# Fitting a nanobody to the helical face of a CARD domain

How do you grip a protein surface that is mostly polar? Our target is a CARD domain-containing protein from Euteleosteomorpha, and the site lies across helices, with acidic side chains along one stretch, basic ones along another and a few hydrophobic residues among them. A binder has to cover the greasy spots while compensating any charged group that it pulls out of water.

The target sequence: VAERRLFSVRKEFIERVSNSVLKDLLDVLLENRVINSGEMESIQALPRADKARELIDSVRRKGNRACRILIHSFSKVDPFLCSSLLK

The starting nanobody (VHH): QVQLVESGGGLVRPGGSLRLSCAASGSLSNAIFLGWYRQAPGKQRELVARIWGRGTTRYADSVKGRFTISRDNAKNAVYLQMNSLKPEDTAVYYCNADLYEGEVYEYWGQGTQVTVSS

Predicted complex (target, then binder):
């Protein structure tokens, strides 16, 4: 269910999420052991749109816990965009 | 199910200090977010300070340099050290913990009043 929610908003997430929100989400994902340091460095090296794409696709591959943490963290970091996409 | 109980609020003069404590009835080791929010009369609840997962902190601009959030996992507690208090810091302060337990659950305390006045 959580993976499907992320998939349904994938295009708009990639198009609309800001670099600053992506940095915050990556920090949350690292601090909650959804991603490791290597993954963090790999994703941070990408331009904004590619960073957003790899962030959401990596999380979608990591199971329910990862997906729920991303959705919740997104709602906390950028509540306006999150509520716009994940209604 | 986790219960959060705030303490340490009170009346203090401008420039003074207070330390808020938040005791949890269960483990906070799996918290996604731990935080302090505040709500002044007639205003929306606003973030004061947040801990992400194991350690990254974020502060509202209005409190940077004056407030410090911390946690003690052994005591299942979250703290807010408030220094150089100003009248505009007057509010009810709420402890928040967001935990992953198959779903993400948001827990809130009932709040503690902080009043900064001459």
């Amino acid at each position: 269910v959580a993976e499907r929610r992320l998939f349904s908003v994938r295009k708009e997430f990639i198009e609309r999420v800001s670099n600053s929100v992506l940095k915050d989400l990556l920090d949350v994902l690292l601090e909650n052991r959804v991603i490791n340091s290597g993954e963090m460095e790999s994703i941070q090296a990408l331009p904004r749109a590619d960073k957003a794409r790899e962030l959401i696709d990596s999380v979608r591959r990591k199971g329910n816990r990862a997906c729920r943490i991303l959705i919740h963290s997104f709602s906390k970091v950028d509540p306006f965009l999150c509520s716009s996409l994940l209604k | 199910q986790v219960q959060l109980v705030e303490s340490g609020g009170g009346l203090v003069r401008p420039g003074g200090s207070l330390r808020l404590s938040c005791a949890a009835s269960g483990s906070l080791s799996n918290a996604i977010f731990l935080g302090w929010y505040r709500q002044a009369p007639g205003k929306q609840r606003e973030l004061v300070a947040r801990i992400w997962g194991r350690g990254t902190t974020r502060y509202a601009d209005s409190v940077k340099g004056r407030f410090t959030i911390s946690r003690d996992n052994a005591k299942n507690a979250v703290y807010l050290q408030m220094n150089s208090l100003k009248p505009e810091d007057t509010a009810v302060y709420y402890c928040n913990a967001d935990l992953y337990e198959g779903e993400v659950y948001e827990y809130w305390g009932q709040g503690t009043q902080v009043t900064v006045s001459s």

Every structure and binding effect here is computed by a predictive model, and none is measured. Residues are numbered sequentially along each chain, without an antibody numbering scheme. Each round mutates the running best, mainly in its binding loops, CDR1, CDR2 and CDR3.

## Round 1: R54→N + Y100→D

Q: What happens when CDR2 loses a positive charge and CDR3 gains a negative one?

A: R54→N + Y100→D is predicted to impair binding severely. Binder R54 sits against the like-charged target R33, and binder Y100 lies on target R65 and R68, so both swaps look sensible electrostatically. Yet the model cannot place the variant reliably, and the starting design stays.

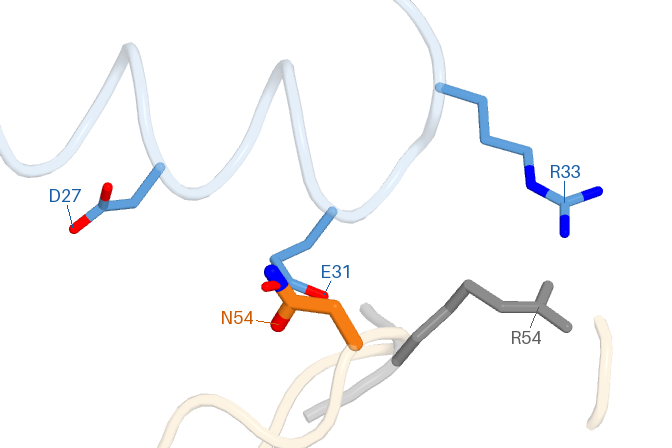
R54→N overlaid on the earlier pose, with the old side chain gray, the new one orange and target D27, E31 and R33 blue. The close-ups each come from a single predicted structure, whose polar contacts are dashed; the text counts only contacts that most of the models share.

## Round 2: G53→E + D98→N

Q: What if CDR2 gains an acid while CDR3 gives one up?

A: G53→E + D98→N underperforms badly in silico, with no dependable pose. The glutamate replaces a glycine close to the acidic target E31, and asparagine cannot reproduce the salt bridge from binder D98 to target K76. Either could be responsible.

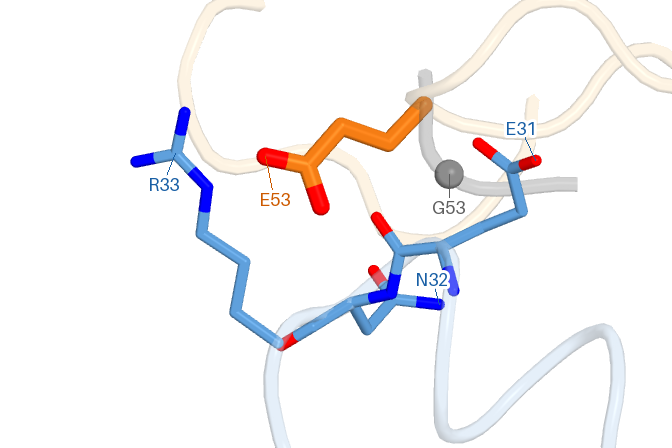
G53→E overlaid on the earlier pose, beside target E31, N32 and R33.

## Round 3: W52→F + G53→N

Q: How does CDR2 fare with a smaller ring and an added amide?

A: W52→F + G53→N is predicted to improve binding and becomes the running best. Where tryptophan covers target D24, D27 and V28, phenylalanine rests on V28 and E31. Binder N53 hydrogen-bonds to target N32, which glycine only grazes. New hydrogen bonds also link the binder's R54 backbone to target E31 and its N96 to target K76, so the benefit may be spread across the interface.

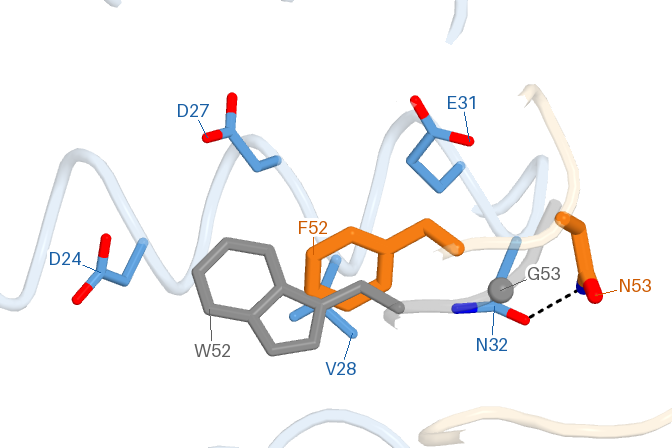
W52→F + G53→N with target D24, D27, V28, E31 and N32.

## Round 4: N53→G + R54→K + T57→R

Q: What comes of restoring the glycine while changing the basic residues of CDR2?

A: N53→G + R54→K + T57→R outperforms the running best in silico and replaces it. The hydrogen bond to target N32 goes, and the loop changes partners: the binder's position 54 backbone and T56 now bond to target D27 instead of E31. Binder F52 shifts from target E31 to D24. Binder R57 makes no lasting contact, though its charge may suit this acidic stretch.

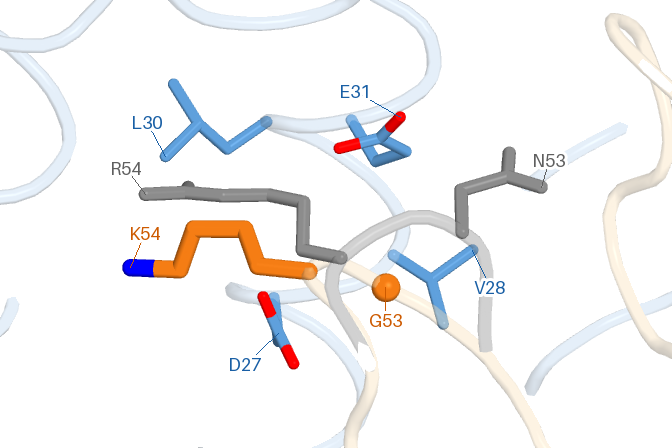
R54→K + N53→G near target D27, V28, L30 and E31, with the old binder overlaid on the new pose.

## Round 5: I32→L + R50→F + R58→Y

Q: Can aromatic rings stand in for two CDR2 arginines, alongside a leucine in CDR1?

A: I32→L + R50→F + R58→Y is expected to give a much weaker binder. No trustworthy pose emerges. In the running best, binder R50 hydrogen-bonds to the backbone of target K76 and binder R58 pairs with target D24. The rings cannot copy that chemistry, though the leucine may also contribute.

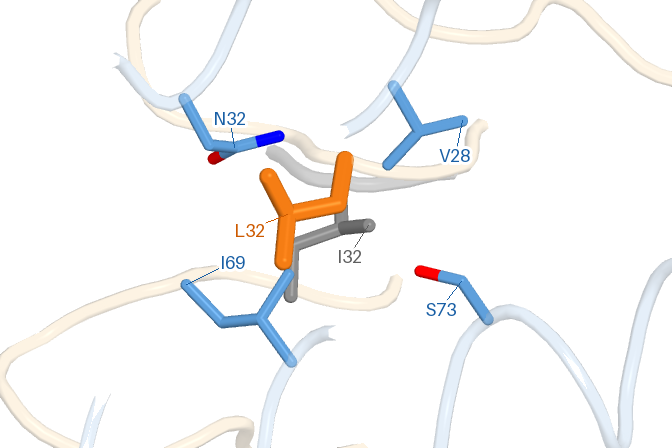
I32→L overlaid on the earlier pose, among target V28, N32, I69 and S73.

## Round 6: I32→V + Y100→F + G102→S

Q: How much do three modest changes in CDR1 and CDR3 matter?

A: Predicted binding is sharply impaired by I32→V + Y100→F + G102→S. Binder V32 settles on target I69, while the ring at position 100 trades I69 for target R68. The backbone hydrogen bond from binder G102 to that arginine disappears, perhaps because serine favors a different loop shape.

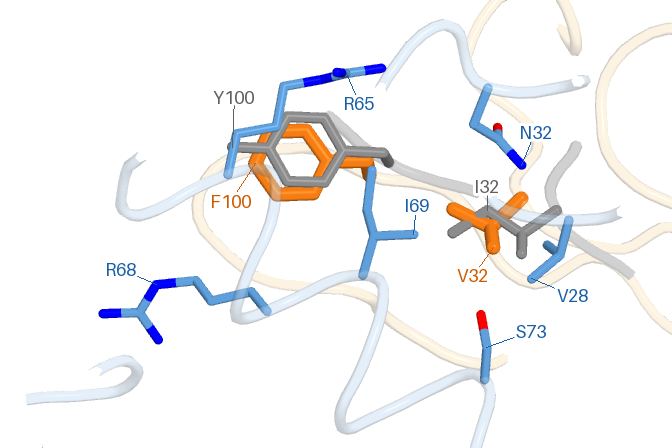
I32→V + Y100→F with target V28, N32, R65, R68, I69 and S73.

## Round 7: T56→S + R58→N

Q: What does trimming two CDR2 side chains do?

A: T56→S + R58→N leaves predicted binding essentially unchanged, so it is not kept. Serine preserves the hydrogen bond to target D27. Asparagine gives up the salt bridge to target D24, suggesting that this ion pair adds little.

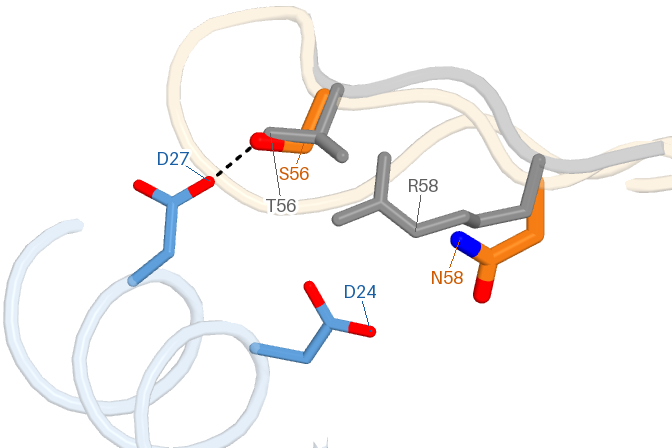
T56→S + R58→N with target D24 and D27.

## Round 8: R58→N + E101→Q + V104→I

Q: And if the same asparagine comes with two CDR3 mutations?

A: R58→N + E101→Q + V104→I is expected to make a stronger binder, and all three are carried forward. Binder V104 leans on target H72, whereas isoleucine, one carbon larger, also reaches target R68 and I69. Binder N58 again drops the salt bridge, and position 101 has no steady partner before or after. The wider packing is a plausible cause, as is a regained hydrogen bond from binder N96 to target K76, but no mutation is tested alone.

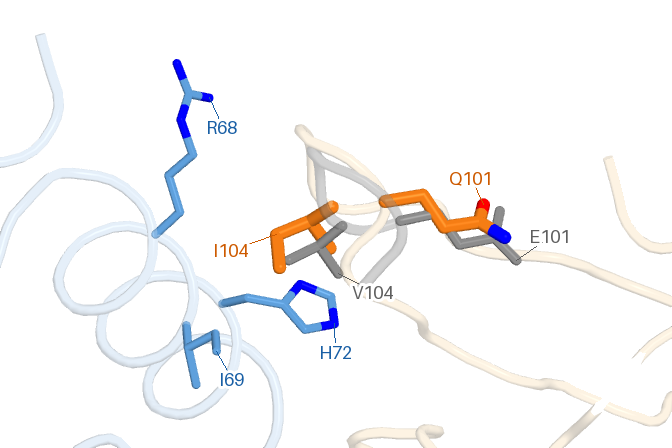
V104→I + E101→Q with target R68, I69 and H72.

## Round 9: F33→M + R50→N + F52→N

Q: What follows when methionine and asparagines replace two rings and an arginine?

A: F33→M + R50→N + F52→N heavily underperforms in silico, and its placement is uncertain. In the running best, CDR1's F33 spans target V28, H72, S73, K76 and V77, with binder F52 also covering V28. Removing both rings probably dismantles the hydrophobic center of the interface.

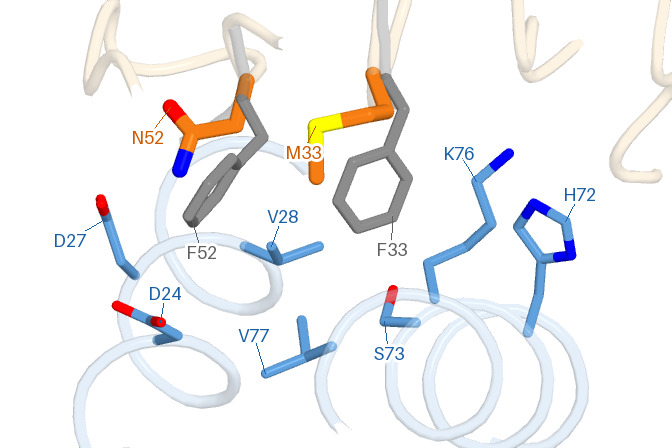
F33→M + F52→N overlaid on the earlier pose, with target residues including D24, V28, H72 and K76.

## Round 10: I32→L + F52→V + E103→K

Q: What is the effect of a CDR3 charge reversal plus two aliphatic swaps?

A: I32→L + F52→V + E103→K is predicted to impair binding greatly. Binder L32 broadens its packing and V52 still meets target D24 and V28. However, the salt bridge from binder E103 to target R68 is gone, leaving lysine near a like charge. The binder's K54 backbone also lets go of target D27.

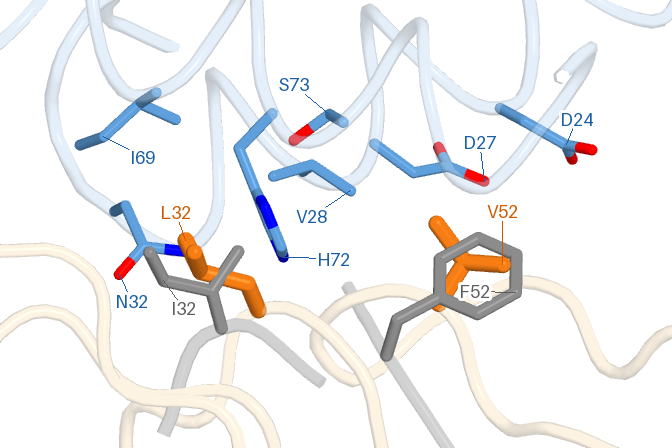
I32→L + F52→V with target residues including D24, V28, N32 and I69.

## Round 11: A31→V + F52→T + K54→S

Q: Do small hydroxyl side chains in CDR2, with a valine in CDR1, suit this site?

A: A far weaker binder is expected from A31→V + F52→T + K54→S. Binder T52 and S54 hydrogen-bond to target E31, but the ring's packing on target D24 and V28 is lost, along with the bonds to D27. That looks like a poor exchange. Binder position 31 only brushes target N32 either way.

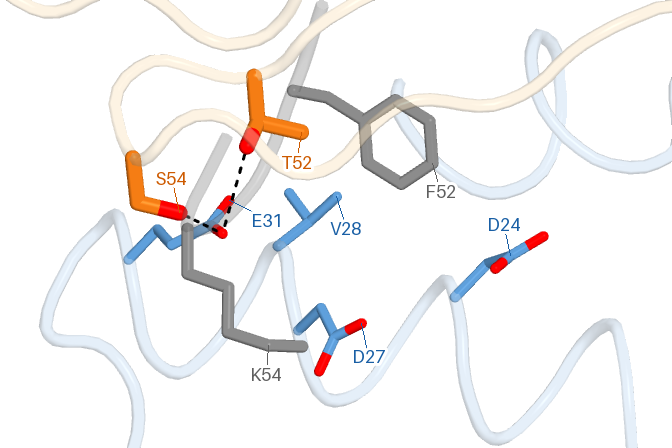
F52→T + K54→S with target D24, D27, V28 and E31.

## Round 12: R50→L + G53→K + I104→L

Q: How do two leucines and a lysine fit into CDR2 and CDR3?

A: In silico, R50→L + G53→K + I104→L underperforms by a wide margin. Leucine's side chain cannot replace binder R50's hydrogen bond to target K76, lysine adds bulk near target V28, and the branch point moves at binder position 104. Without a credible pose, all remain suspects.

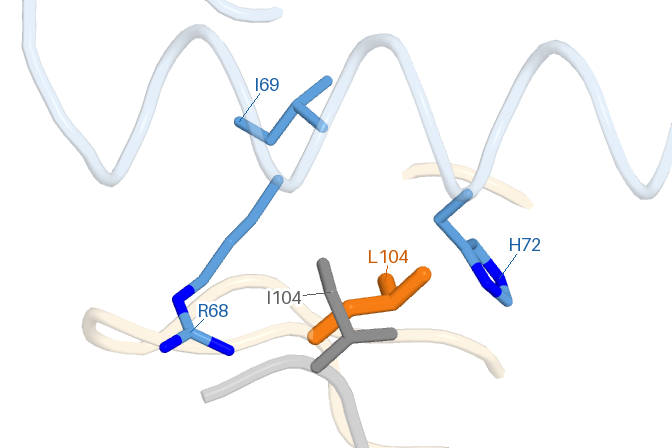
I104→L overlaid on the earlier pose, beside target R68, I69 and H72.

## Round 13: I32→S + T56→R

Q: What if CDR1 gains a serine and an arginine faces the target's acids?

A: I32→S + T56→R strongly impairs predicted binding. Binder R56 forms salt bridges with target D24 and D27, and binder S32 hydrogen-bonds to target N32 instead of packing there. Meanwhile, the binder's F33 comes off target H72 and its F52 off target V28. The new polar contacts apparently cannot repay the lost aromatic packing.

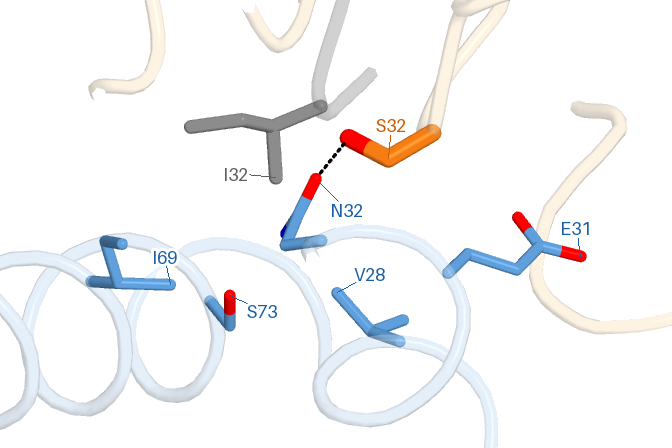
I32→S with target V28, E31, N32, I69 and S73.

## Round 14: L34→V + K54→R + Y105→V

Q: What happens when arginine returns to position 54 and two noncontacting residues shrink?

A: L34→V + K54→R + Y105→V is expected to bind much more weakly. Binder R54 lacks lysine's backbone bond to target D27. Binder Y37 and N96 lose their bonds to target K76, and binder E103 parts from target R68. Neither valine engages the target, so any effect of theirs is probably indirect, through loop support.

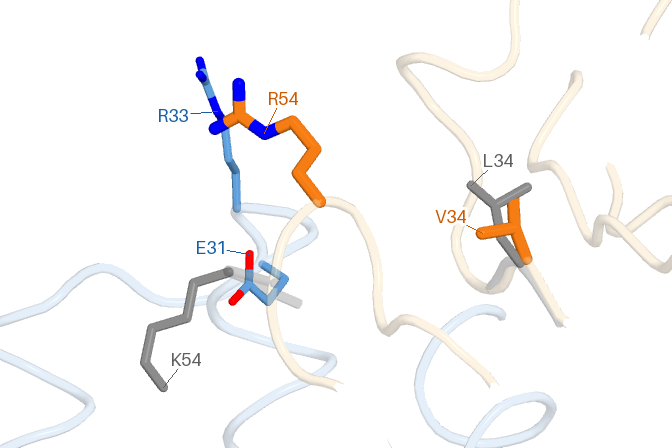
K54→R + L34→V with target E31 and R33, the old binder overlaid on the new pose.

## Round 15: I32→L + F33→M + G53→P

Q: How does a proline in CDR2 combine with different hydrophobic residues in CDR1?

A: I32→L + F33→M + G53→P markedly underperforms in silico. Binder L32 gains contacts with target N32 and I69, but methionine only skims the patch that phenylalanine fills. Proline presses on target E31 and N32, and the binder's K54 backbone switches from target D27 to E31.

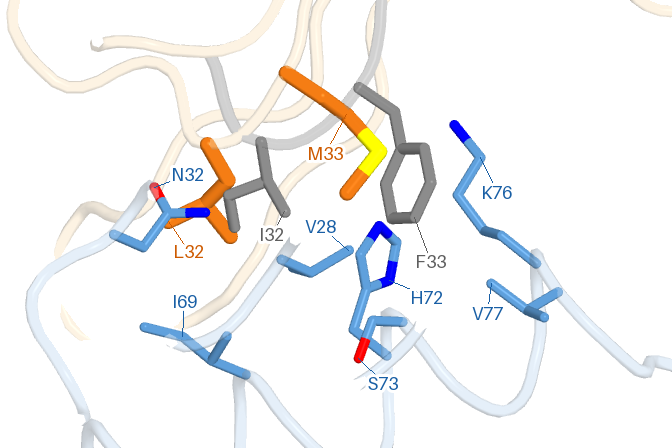
F33→M + I32→L with target residues including V28, N32, I69, H72 and K76.

## Round 16: F52→W + K54→R + N58→R

Q: What do three of the original CDR2 residues do in this newer setting?

A: F52→W + K54→R + N58→R is predicted to impair binding substantially. Tryptophan covers target D24, D27 and V28, and the arginines form salt bridges with those aspartates, so the local contacts do not explain the result. The cost may lie farther off, where binder Y37 and N96 release target K76 and binder I104 leaves target R68.

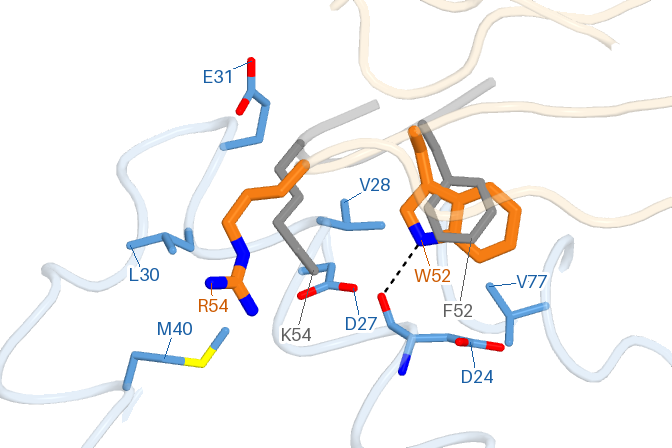
F52→W + K54→R with target residues including D24, D27, V28 and L30.

## Round 17: F33→L + T56→S

Q: Can leucine take over from the CDR1 ring, with a serine in CDR2?

A: F33→L + T56→S is expected to be a far weaker binder. Of phenylalanine's broad footprint, leucine retains only target K76. Serine still bonds to target D27 and appears harmless in round 7, which points to the missing ring as the likelier cause.

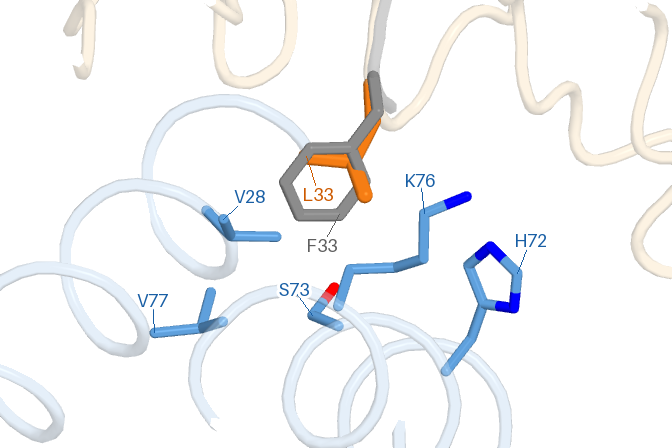
F33→L with target V28, H72, S73, K76 and V77.

## Round 18: N30→T + K54→H

Q: What about a threonine in CDR1 and a histidine in CDR2?

A: N30→T + K54→H underperforms considerably in silico. Binder position 30 loses a glancing contact with target N32, and histidine lacks the backbone bond to target D27. Binder Y37 and R50 also stop bonding to target K76, suggesting a shift in how the whole nanobody sits.

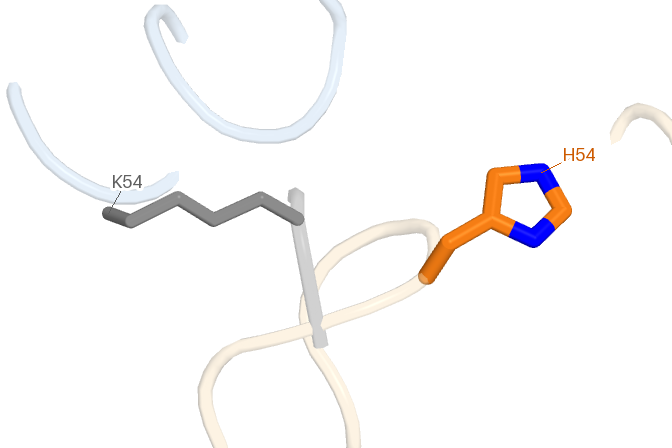
K54→H with the old binder overlaid on the new pose and no target residue near enough to draw.

## Round 19: G53→R + Y100→F

Q: What results from an arginine at position 53 and the removal of a CDR3 hydroxyl?

A: G53→R + Y100→F is predicted to impair binding severely. Binder F100 rests on target R65, as tyrosine does. Binder R53 bonds to target E31 through its backbone but brings its charge close to target R33. Repulsion may contribute, as may the lost bonds from binder Y37 and R50 to target K76.

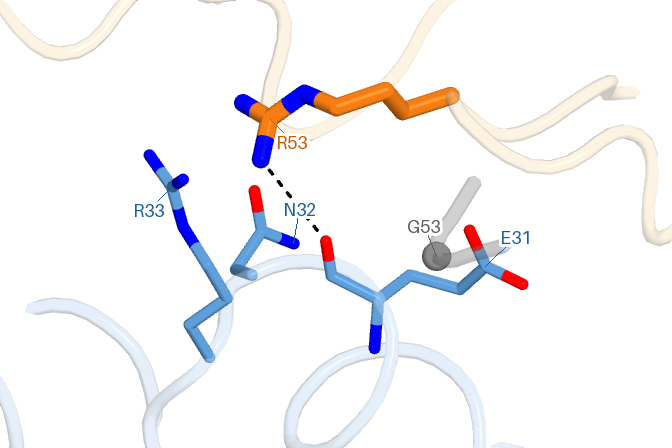
G53→R near target E31, N32 and R33, with the old binder overlaid on the new pose.

## The final design

The best design overall comes from round 8. It carries W52→F + R54→K + T57→R + R58→N + E101→Q + V104→I, has a confidently modelled interface and is expected to be a much stronger binder than the starting nanobody.

Its sequence: QVQLVESGGGLVRPGGSLRLSCAASGSLSNAIFLGWYRQAPGKQRELVARIFGKGTRNYADSVKGRFTISRDNAKNAVYLQMNSLKPEDTAVYYCNADLYQGEIYEYWGQGTQVTVSS

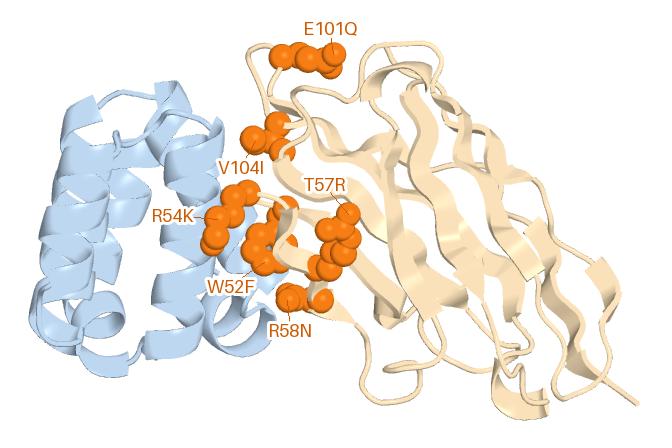
The final complex, with the target pale blue, the binder pale orange and side chains that differ from the start as orange spheres.

## What this target wants from a binder

The mutations come in groups, so lessons about single positions are inferences. The predictions favor an aromatic center, with binder F33 reaching from target V28 to H72 and K76, and binder F52 on target D24 and V28. Next to it, binder I104 covers target R68, I69 and H72. Every variant that replaces either phenylalanine underperforms in silico.

Around that center, the predictions favor well-placed polar partners. Binder D98 and E103 supply acids for target K76 and R68, and the binder's R50, N96 and framework Y37 add hydrogen bonds to K76. On the acidic side, the favored CDR2 has glycine at 53, lysine at 54 and a small hydroxyl side chain at 56, an arrangement that bonds to target D27. Asparagine also appears workable at binder position 53, and the salt bridge from position 58 seems dispensable.

The changes to avoid, on these predictions, are charge or proline at binder position 53, removal of the acids at 98 and 103, and any new contact that comes at the expense of the aromatic packing or the hydrogen bonds around target K76.